Antibody substitutions at a loop-rich site on a YcfA family protein

This site on a YcfA family protein from Actinomycetota mixes acidic and basic side chains with exposed backbone and a small hydrophobic patch. An antibody Fv must accommodate both charges while replacing the hydrogen bonds that these loops would otherwise make with water. Nothing here has been made or assayed; all structures and outcomes are computed.

Target: MGTKTSFPALKPAQLMAVLQREPLAYEIVRQRGSHRRLRSRNGHPDIGFSFHGGITLPPGLVRKVLVGDVGLSEDVARSLL

Starting Fv: VH: QVQLLESGAVLARPGTSVKISCKASGFIFILYLIHWVKQRPGQGLEWIGGNLAEYGKTMYDPKFQGRVTITADTSTSTVFMELSSLRSEDTAVYYCARQDRYGLGYWGQGTLVTVSS VL: DIQMTQSPSSLSASVGDRVTITCKASQDIYDYLSWYQQKPEKAPKSLIYYADNLADGVPSRFSGSGSGTDYTLTISSLQPEDFATYYCLQDDSLQVTFGGGTKVEIK

The two are predicted to dock like this:
């Protein structure tokens, strides 16, 4: 296996847009301060999202959300970006 | 362009099994919950269960649990429903439908299963 | 387990009539209510989603309303192509539930 396949850096609003559009279709179901609880209308696992503002999320954190929290394979996660 | 194409009509005897298919195209199959819906002649729509293939997740209405098996083949983008121990009340049209944020916007054409002695 | 009670089960109407169909949920479903039209030998077709949004290509004579447990589909001026069976669906739960259906027949 060669090098790890990279993910893009994204702003929080960009990653939220990916989560909220098809096929993931997440909605905010609870918010306490900056912490949001997301539930998918399409049955993807509930996740947290605590990122706000304009600070760009590094590639590793984008990957952690899509692959780690949502549970997507890397190729599937990249296909949504 | 989103399409759900179901397998052809089946004539079956009581006590046997049937397996029908729903082939998806035009969307990322494994990321959508695909439902199966039953409709007896002249009757309403009835949810059977669903499958979300990315996670191997399958759900069933309790009244069908034990007789229905829903599976998926990701290489062919196809979801299957197998119904065992067929009875006359299983005579129905069986639809597959795709869940999205708008509900069930895309439906297969339906598969007629006829159970007769 | 969310139960949907749809009424009436059937009705007779003339072209041009205003038609109203209701669905009641056994609990709050937070506007996750959609409406479908089905003609004989055909799959259901989406009309309304999220209680009051028209699906693409659906004529403006169709409208949805309601909240909480009580939801309504209205056809403001019935057309010949509207004679069909109508179903509501809740998808607040992924174990979705249909109403019993309303057959709209020509008078």
């Amino acid at each position: 296996m060669g090098t790890k396949t990279s993910f893009p850096a994204l702003k929080p609003a960009q990653l939220m847009a990916v989560l909220q559009r098809e096929p993931l279709a997440y909605e905010i179901v609870r918010q306490r301060g900056s912490h949001r609880r997301l539930r998918s209308r399409n049955g993807h696992p509930d996740i947290g999202f605590s990122f706000h503002g304009g600070i760009t999320l590094p590639p590793g954190l984008v990957r952690k959300v899509l692959v780690g929290d949502v549970g997507l394979s890397e190729d599937v996660a990249r296909s949504l970006l | 362009q989103v399409q759900l194409l179901e397998s052809g009509a089946v004539l079956a005897r009581p006590g046997t099994s049937v397996k029908i298919s729903c082939k998806a195209s035009g969307f990322i199959f494994i990321l959508y919950l695909i439902h199966w819906v039953k409709q007896r002649p002249g009757q309403g729509l009835e949810w059977i269960g669903g499958n979300l293939a990315e996670y191997g997740k399958t759900m069933y209405d309790p009244k069908f649990q034990g007789r229905v098996t829903i599976t998926a083949d990701t290489s062919t983008s196809t979801v299957f429903m197998e119904l065992s121990s067929l009875r006359s009340e299983d005579t129905a049209v069986y639809y597959c439908a795709r869940q999205d944020r708008y509900g069930l916007g895309y439906w297969g054409q339906g598969t007629l299963v006829t159970v007769s002695s | 387990d969310i139960q949907m009670t749809q009424s009436p089960s059937s009705l007779s109407a003339s072209v041009g009539d205003r038609v109203t169909i209701t669905c009641k949920a056994s609990q709050d479903i937070y506007d996750y209510l959609s409406w479908y039209q089905q003609k004989p030998e055909k799959a259901p077709k989406s009309l309304i989603y999220y209680a009051d949004n028209l699906a693409d290509g659906v004529p403006s004579r169709f409208s949805g309303s309601g909240s909480g447990t009580d939801y309504t589909l209205t056809i403001s001026s019935l057309q010949p192509e509207d004679f069909a069976t109508y179903y509501c669906l809740q998808d607040d739960s992924l174990q979705v539930t249909f109403g019993g259906g309303t057959k709209v027949e020509i008078k």

H: and L: mark the heavy and light chains, and residues without a prefix belong to the target. Numbering is sequential along each chain. The starting Fv is the current lead until a mutant scores above it.

1. H:Asp100 to Ser with L:Asp91 to Gln scores above the start. Serine removes a negative charge beside Glu22, plausibly easing repulsion, while glutamine trades a salt bridge with Arg41 for a hydrogen bond through its own backbone. Nearby, H:Gln99 bonds to the Arg41 backbone and H:Arg101 pairs with Glu27. Both substitutions are carried forward, their separate contributions unknown.

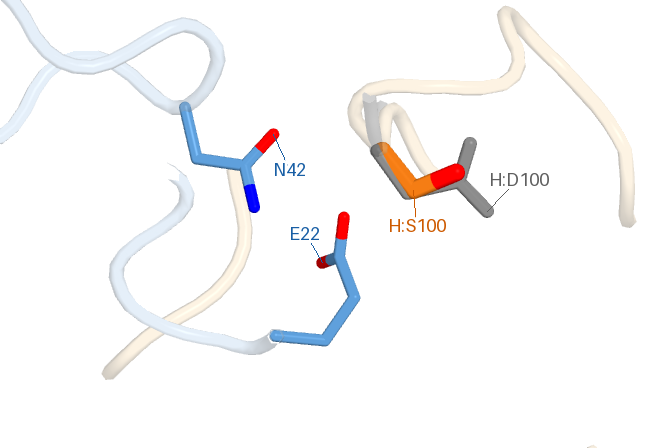
H:Asp100 to Ser near Glu22 and Asn42, with the old side chain gray, the new one orange and target residues blue. Each close-up shows one of several predicted models, with close polar atoms joined by dashes; the text counts only contacts that most of the models share.

2. L:Asp92 to Val scores far below the current lead. This CDR-L3 aspartate only grazes Arg41, and valine makes no lasting contact. Lost electrostatic attraction or an altered loop shape could contribute, but the contacts do not explain so large a drop.

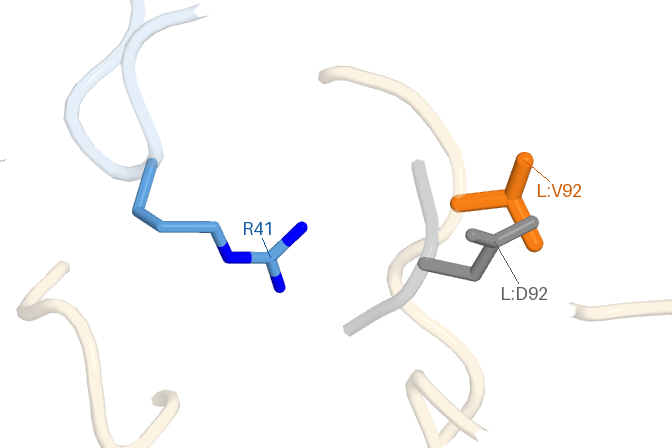
L:Asp92 to Val near Arg41.

3. With H:Tyr55 to Ile, the mutant scores far below the lead. The CDR-H2 tyrosine lies against His44 and Pro45 and hydrogen-bonds to both His44 and the Val70 backbone. Isoleucine merely brushes Gly43 and Pro45, suggesting that this spot needs the ring's reach and its hydroxyl.

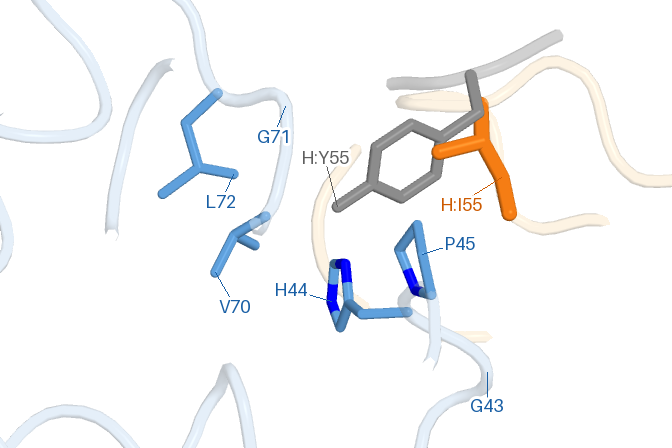
H:Tyr55 to Ile beside His44, Pro45 and Val70.

4. Combining H:Tyr32 to Thr, H:Gln99 to Tyr, H:Ser100 to Ile and H:Arg101 to Tyr scores far below the lead. No reliable binding arrangement is predicted. The original residues supply hydrogen bonds to Glu22 and the Arg41 backbone, plus the salt bridge to Glu27. Disrupting that network is a likely cause, though no single substitution can be blamed.

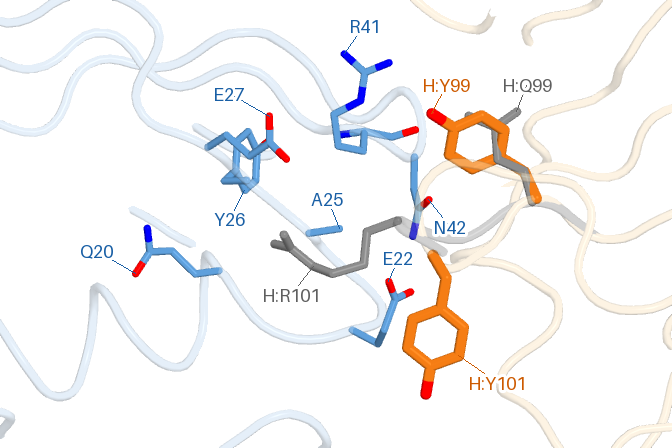
H:Arg101 to Tyr and H:Gln99 to Tyr, overlaid on the earlier pose near Glu22, Glu27 and Arg41.

5. The mutant carrying H:Ile28 to Thr, L:Tyr32 to Ser, L:Asp92 to Glu and L:Leu94 to Ala also scores far below. Its placement on the target is uncertain. In the lead, L:Tyr32 bonds to Glu27 and rests against Arg41, while L:Leu94 covers Gly43; the other two make only glancing contact. Serine and alanine are probably too short for those roles.

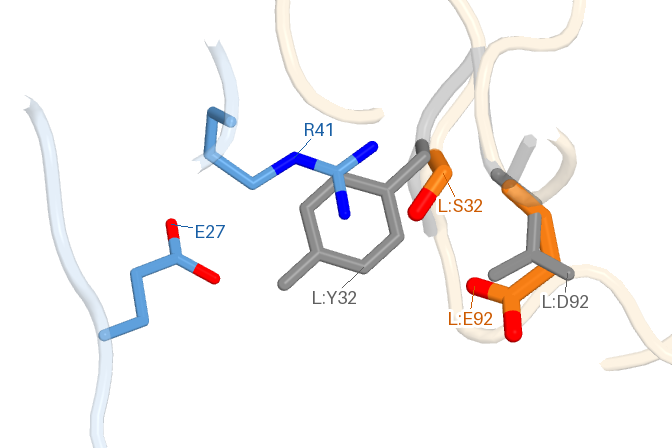
L:Tyr32 to Ser and L:Asp92 to Glu, overlaid on the earlier pose near Glu27 and Arg41.

6. H:Glu54 to Gln scores above the lead and is carried forward. Contact with Leu72 persists, while the hydrogen bond moves from the backbone of Ser73 to that of Gly71. Unlike a carboxylate, an amide can donate to a backbone carbonyl, and it costs less to remove from water; either may explain the gain.

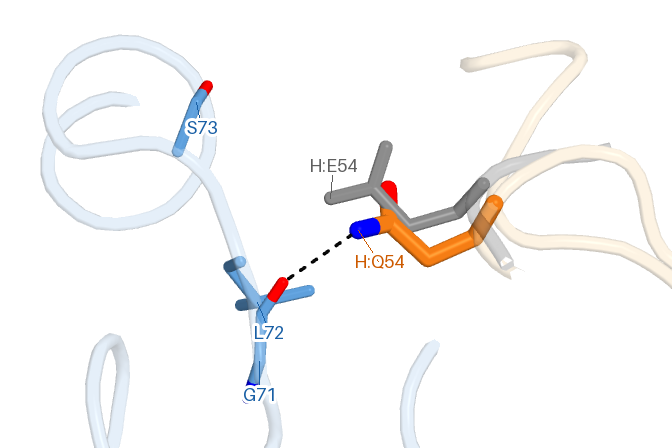
H:Glu54 to Gln beside Gly71, Leu72 and Ser73.

7. Together, H:Ile28 to Leu, H:Tyr32 to Leu, H:Leu33 to Phe and H:Leu52 to Lys score far below the lead. The complex cannot be modelled with confidence. Leucine lacks the hydroxyl that H:Tyr32 offers Glu22, and lysine puts a charge where H:Leu52 meets Gly43. Either could hurt, as could the changes at the two lightly engaged positions.

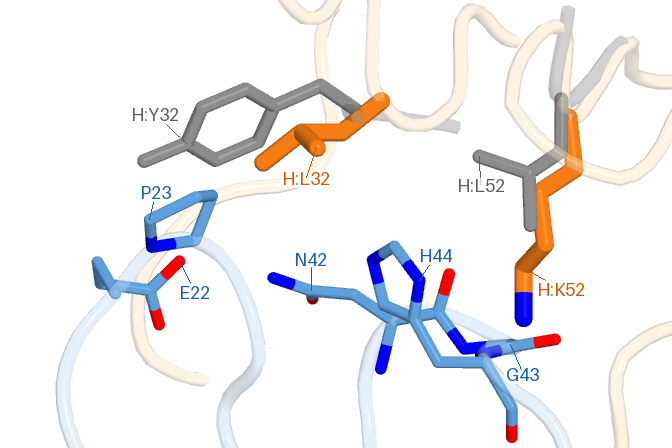
H:Tyr32 to Leu and H:Leu52 to Lys, overlaid on the earlier pose near Glu22, Pro23 and Gly43.

8. H:Leu33 to Ile with L:Gln91 to Asp scores below the lead. Isoleucine sits more firmly against Asn42, and aspartate restores the Arg41 salt bridge. However, H:Gln99 and H:Lys57 lose their bonds to the Arg41 and Gly43 backbone, and L:Leu94 leaves Gly43. The ion pair apparently does not make up for the looser hold on this loop.

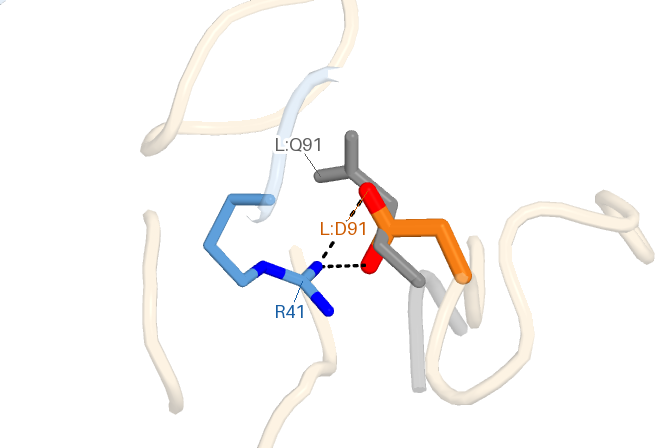
L:Gln91 to Asp beside Arg41.

9. Pairing H:Tyr32 to Phe with H:Tyr55 to Glu scores far below the lead. Phenylalanine still touches Glu22 and Pro23 but loses the hydrogen bond. Glutamate retains only Pro45, giving up His44 and Val70. This fits mutant 3, and leaves the value of the H:Tyr32 hydroxyl unresolved.

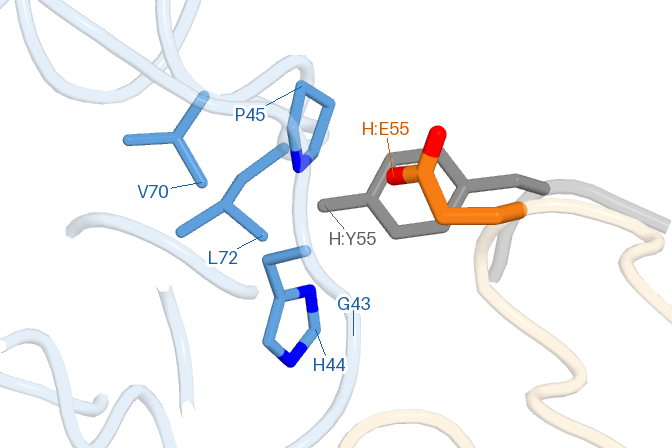
H:Tyr55 to Glu near His44, Pro45 and Val70.

10. H:Ser100 to Gly with H:Arg101 to Lys scores about level with the lead, which stays. Glycine makes only faint contacts. Lysine preserves the hydrogen bonds to Gln20 and Glu22 and the contact with Ala25, but loses Arg41 and the Glu27 salt bridge. That bridge therefore seems dispensable in this pairing.

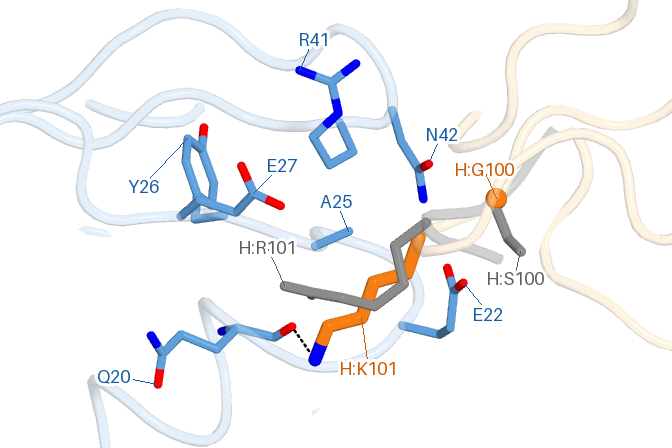
H:Arg101 to Lys and H:Ser100 to Gly near Gln20, Glu22, Ala25 and Glu27.

11. Introducing H:Gln54 to Leu, H:Ser100 to Asp, H:Arg101 to Trp and L:Gln91 to Asp scores far below the lead. Tryptophan spreads over more of the target, including Tyr26, and the Arg41 salt bridge returns. But leucine loses the Gly71 bond, the Glu27 pairing disappears, and H:Asp100 again crowds Glu22 with negative charge. Broader contact apparently cannot offset these polar mismatches.

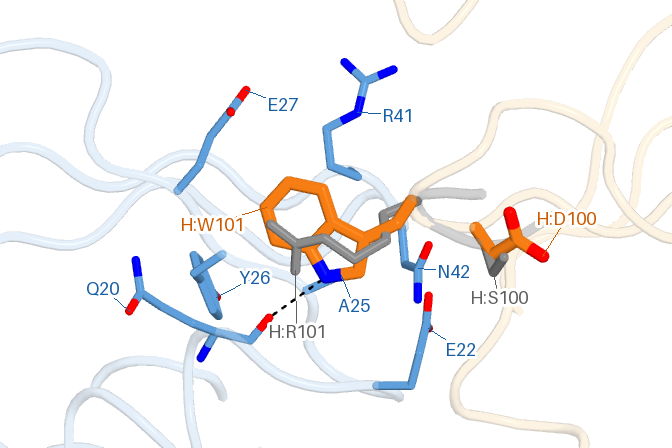
H:Arg101 to Trp and H:Ser100 to Asp near Glu22, Tyr26, Glu27 and Arg41.

12. On its own, H:Leu52 to Ile scores below the lead. Isoleucine keeps Gly43 and adds His44, while H:Lys57 loses its bond to the Gly43 backbone. Mutant 10 loses that bond without a net penalty, so the explanation is incomplete; branching closer to the backbone may fit CDR-H2 less well.

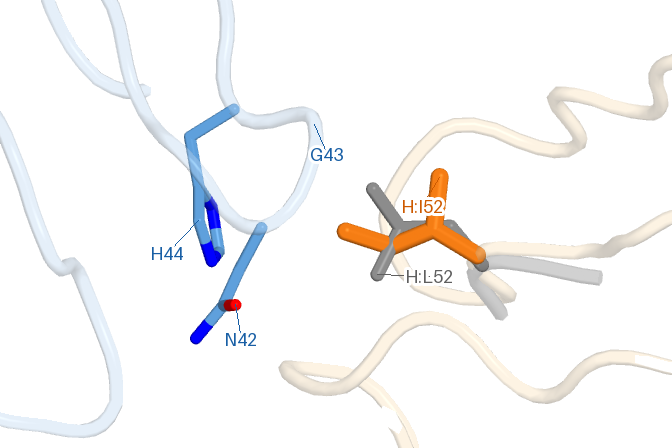
H:Leu52 to Ile beside Gly43 and His44.

13. Reverting H:Gln54 to Glu and H:Ser100 to Asp scores below the lead. The position 54 hydrogen bond returns from Gly71 to Ser73, and aspartate again sits close to Glu22. Mutant 6 already favors the amide at 54, so any additional cost of H:Asp100 remains an inference.

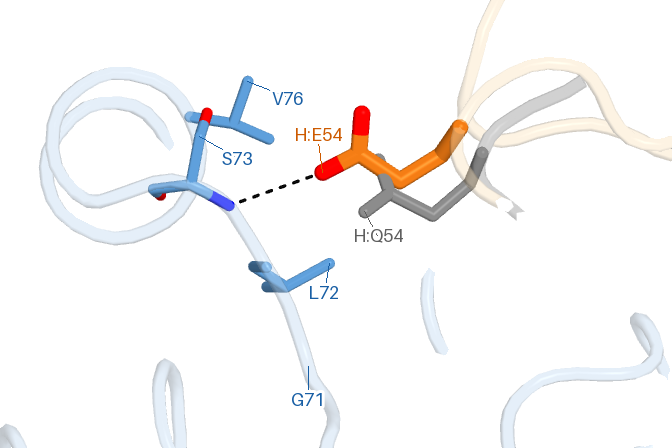
H:Gln54 to Glu beside Gly71, Leu72 and Ser73.

14. H:Leu31 to Met with H:Tyr32 to Arg scores far below the lead. Methionine keeps Pro23, His44 and Val76, and exchanges Leu80 for Leu24 and Leu72. Arginine forms a salt bridge with Glu22 and still touches Pro23. These contacts do not account for the drop, although ordering two flexible side chains may be costly.

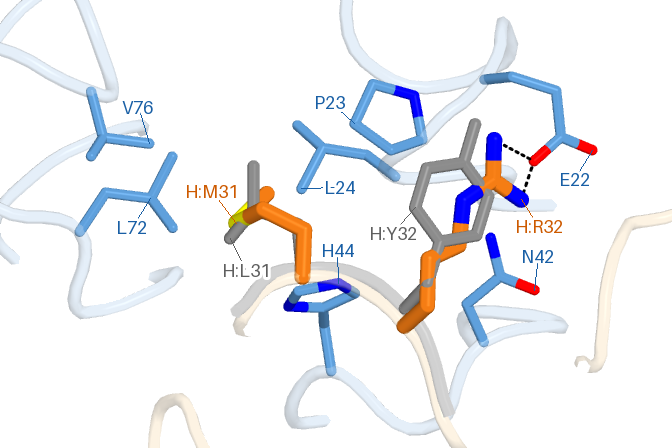
H:Leu31 to Met and H:Tyr32 to Arg near Glu22, Pro23, His44 and Val76.

15. The combination of H:Gln54 to Asn, L:Asp31 to Asn, L:Ala55 to Met and L:Ser93 to Thr scores above the lead, and all four are carried forward. The shorter amide at H:54 keeps the Gly71 bond but releases Leu72. H:Tyr55 now lies against Gly71, and H:Arg101 against Glu22. The light-chain positions have no lasting target contact before or after, but indirect effects are possible, so the credit cannot be assigned.

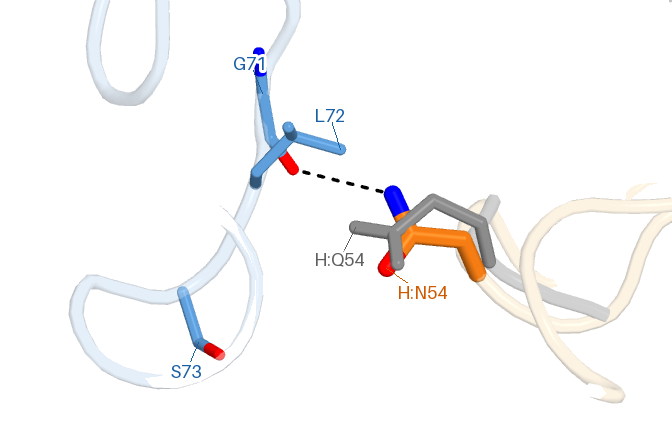
H:Gln54 to Asn beside Gly71, Leu72 and Ser73.

16. With H:Asn54 to Met, H:Ser100 to Thr, H:Tyr102 to Lys and L:Asp92 to Tyr, the mutant scores below the lead. Methionine trades the Gly71 bond for contact with Leu72. Threonine presses against Glu22, while H:Tyr32 loses its hold on that residue. L:Tyr92 bonds to Arg41 through its backbone, and position 102 stays clear of the target. The lost hydrogen bonds plausibly outweigh the additions.

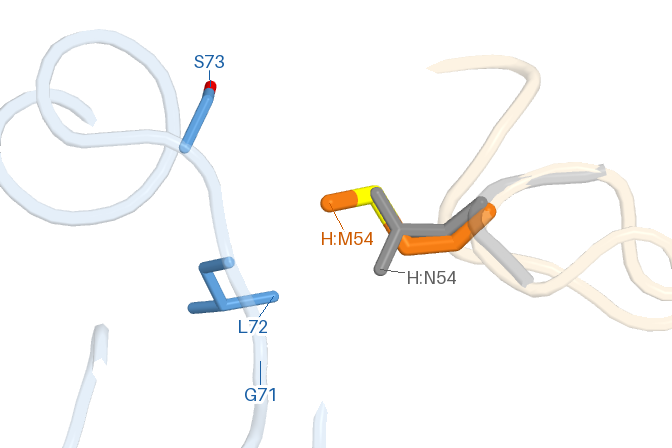
H:Asn54 to Met beside Gly71, Leu72 and Ser73.

Mutant 15 is the best design overall, scoring far above the start with a confidently predicted interface. It carries H:Asn54, H:Ser100, L:Asn31, L:Met55, L:Gln91 and L:Thr93.

Final Fv: VH: QVQLLESGAVLARPGTSVKISCKASGFIFILYLIHWVKQRPGQGLEWIGGNLANYGKTMYDPKFQGRVTITADTSTSTVFMELSSLRSEDTAVYYCARQSRYGLGYWGQGTLVTVSS VL: DIQMTQSPSSLSASVGDRVTITCKASQDIYNYLSWYQQKPEKAPKSLIYYADNLMDGVPSRFSGSGSGTDYTLTISSLQPEDFATYYCLQQDTLQVTFGGGTKVEIK

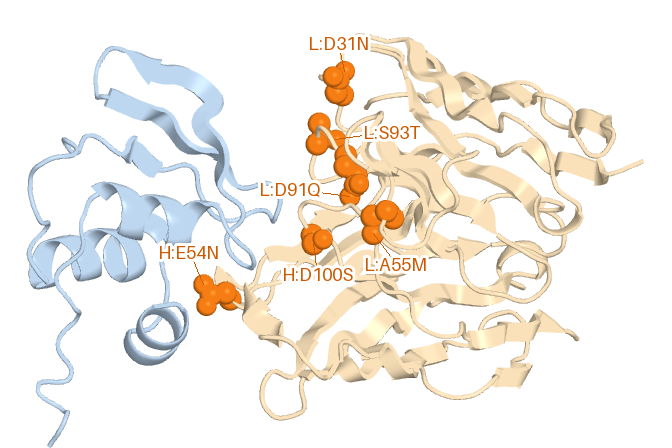
The final complex, with the target pale blue, the binder pale orange and side chains that differ from the start as orange spheres.

The predictions favor a binder that supplies well-placed, mostly neutral hydrogen-bonding groups. The clearest preferences are tyrosine at H:55 for His44, Pro45 and the Val70 backbone, a neutral amide at H:54 for Gly71, and leucine over isoleucine at H:52 against Gly43. L:Asp92 is favored over valine despite its slight contact.

With evidence only from combined substitutions, the predictions also favor H:Leu31 on the Pro23, Val76 and Leu80 patch, H:Tyr32 at Glu22, L:Tyr32 at Glu27 and L:Leu94 at Gly43. Around Glu22 and Arg41, they favor a small uncharged residue at H:100, a long basic one at H:101, and glutamines at H:99 and L:91. They weigh against acid beside Glu22, against stripping out the interface tyrosines, and against adding bulk or salt bridges at the expense of hydrogen bonds to the target's backbone.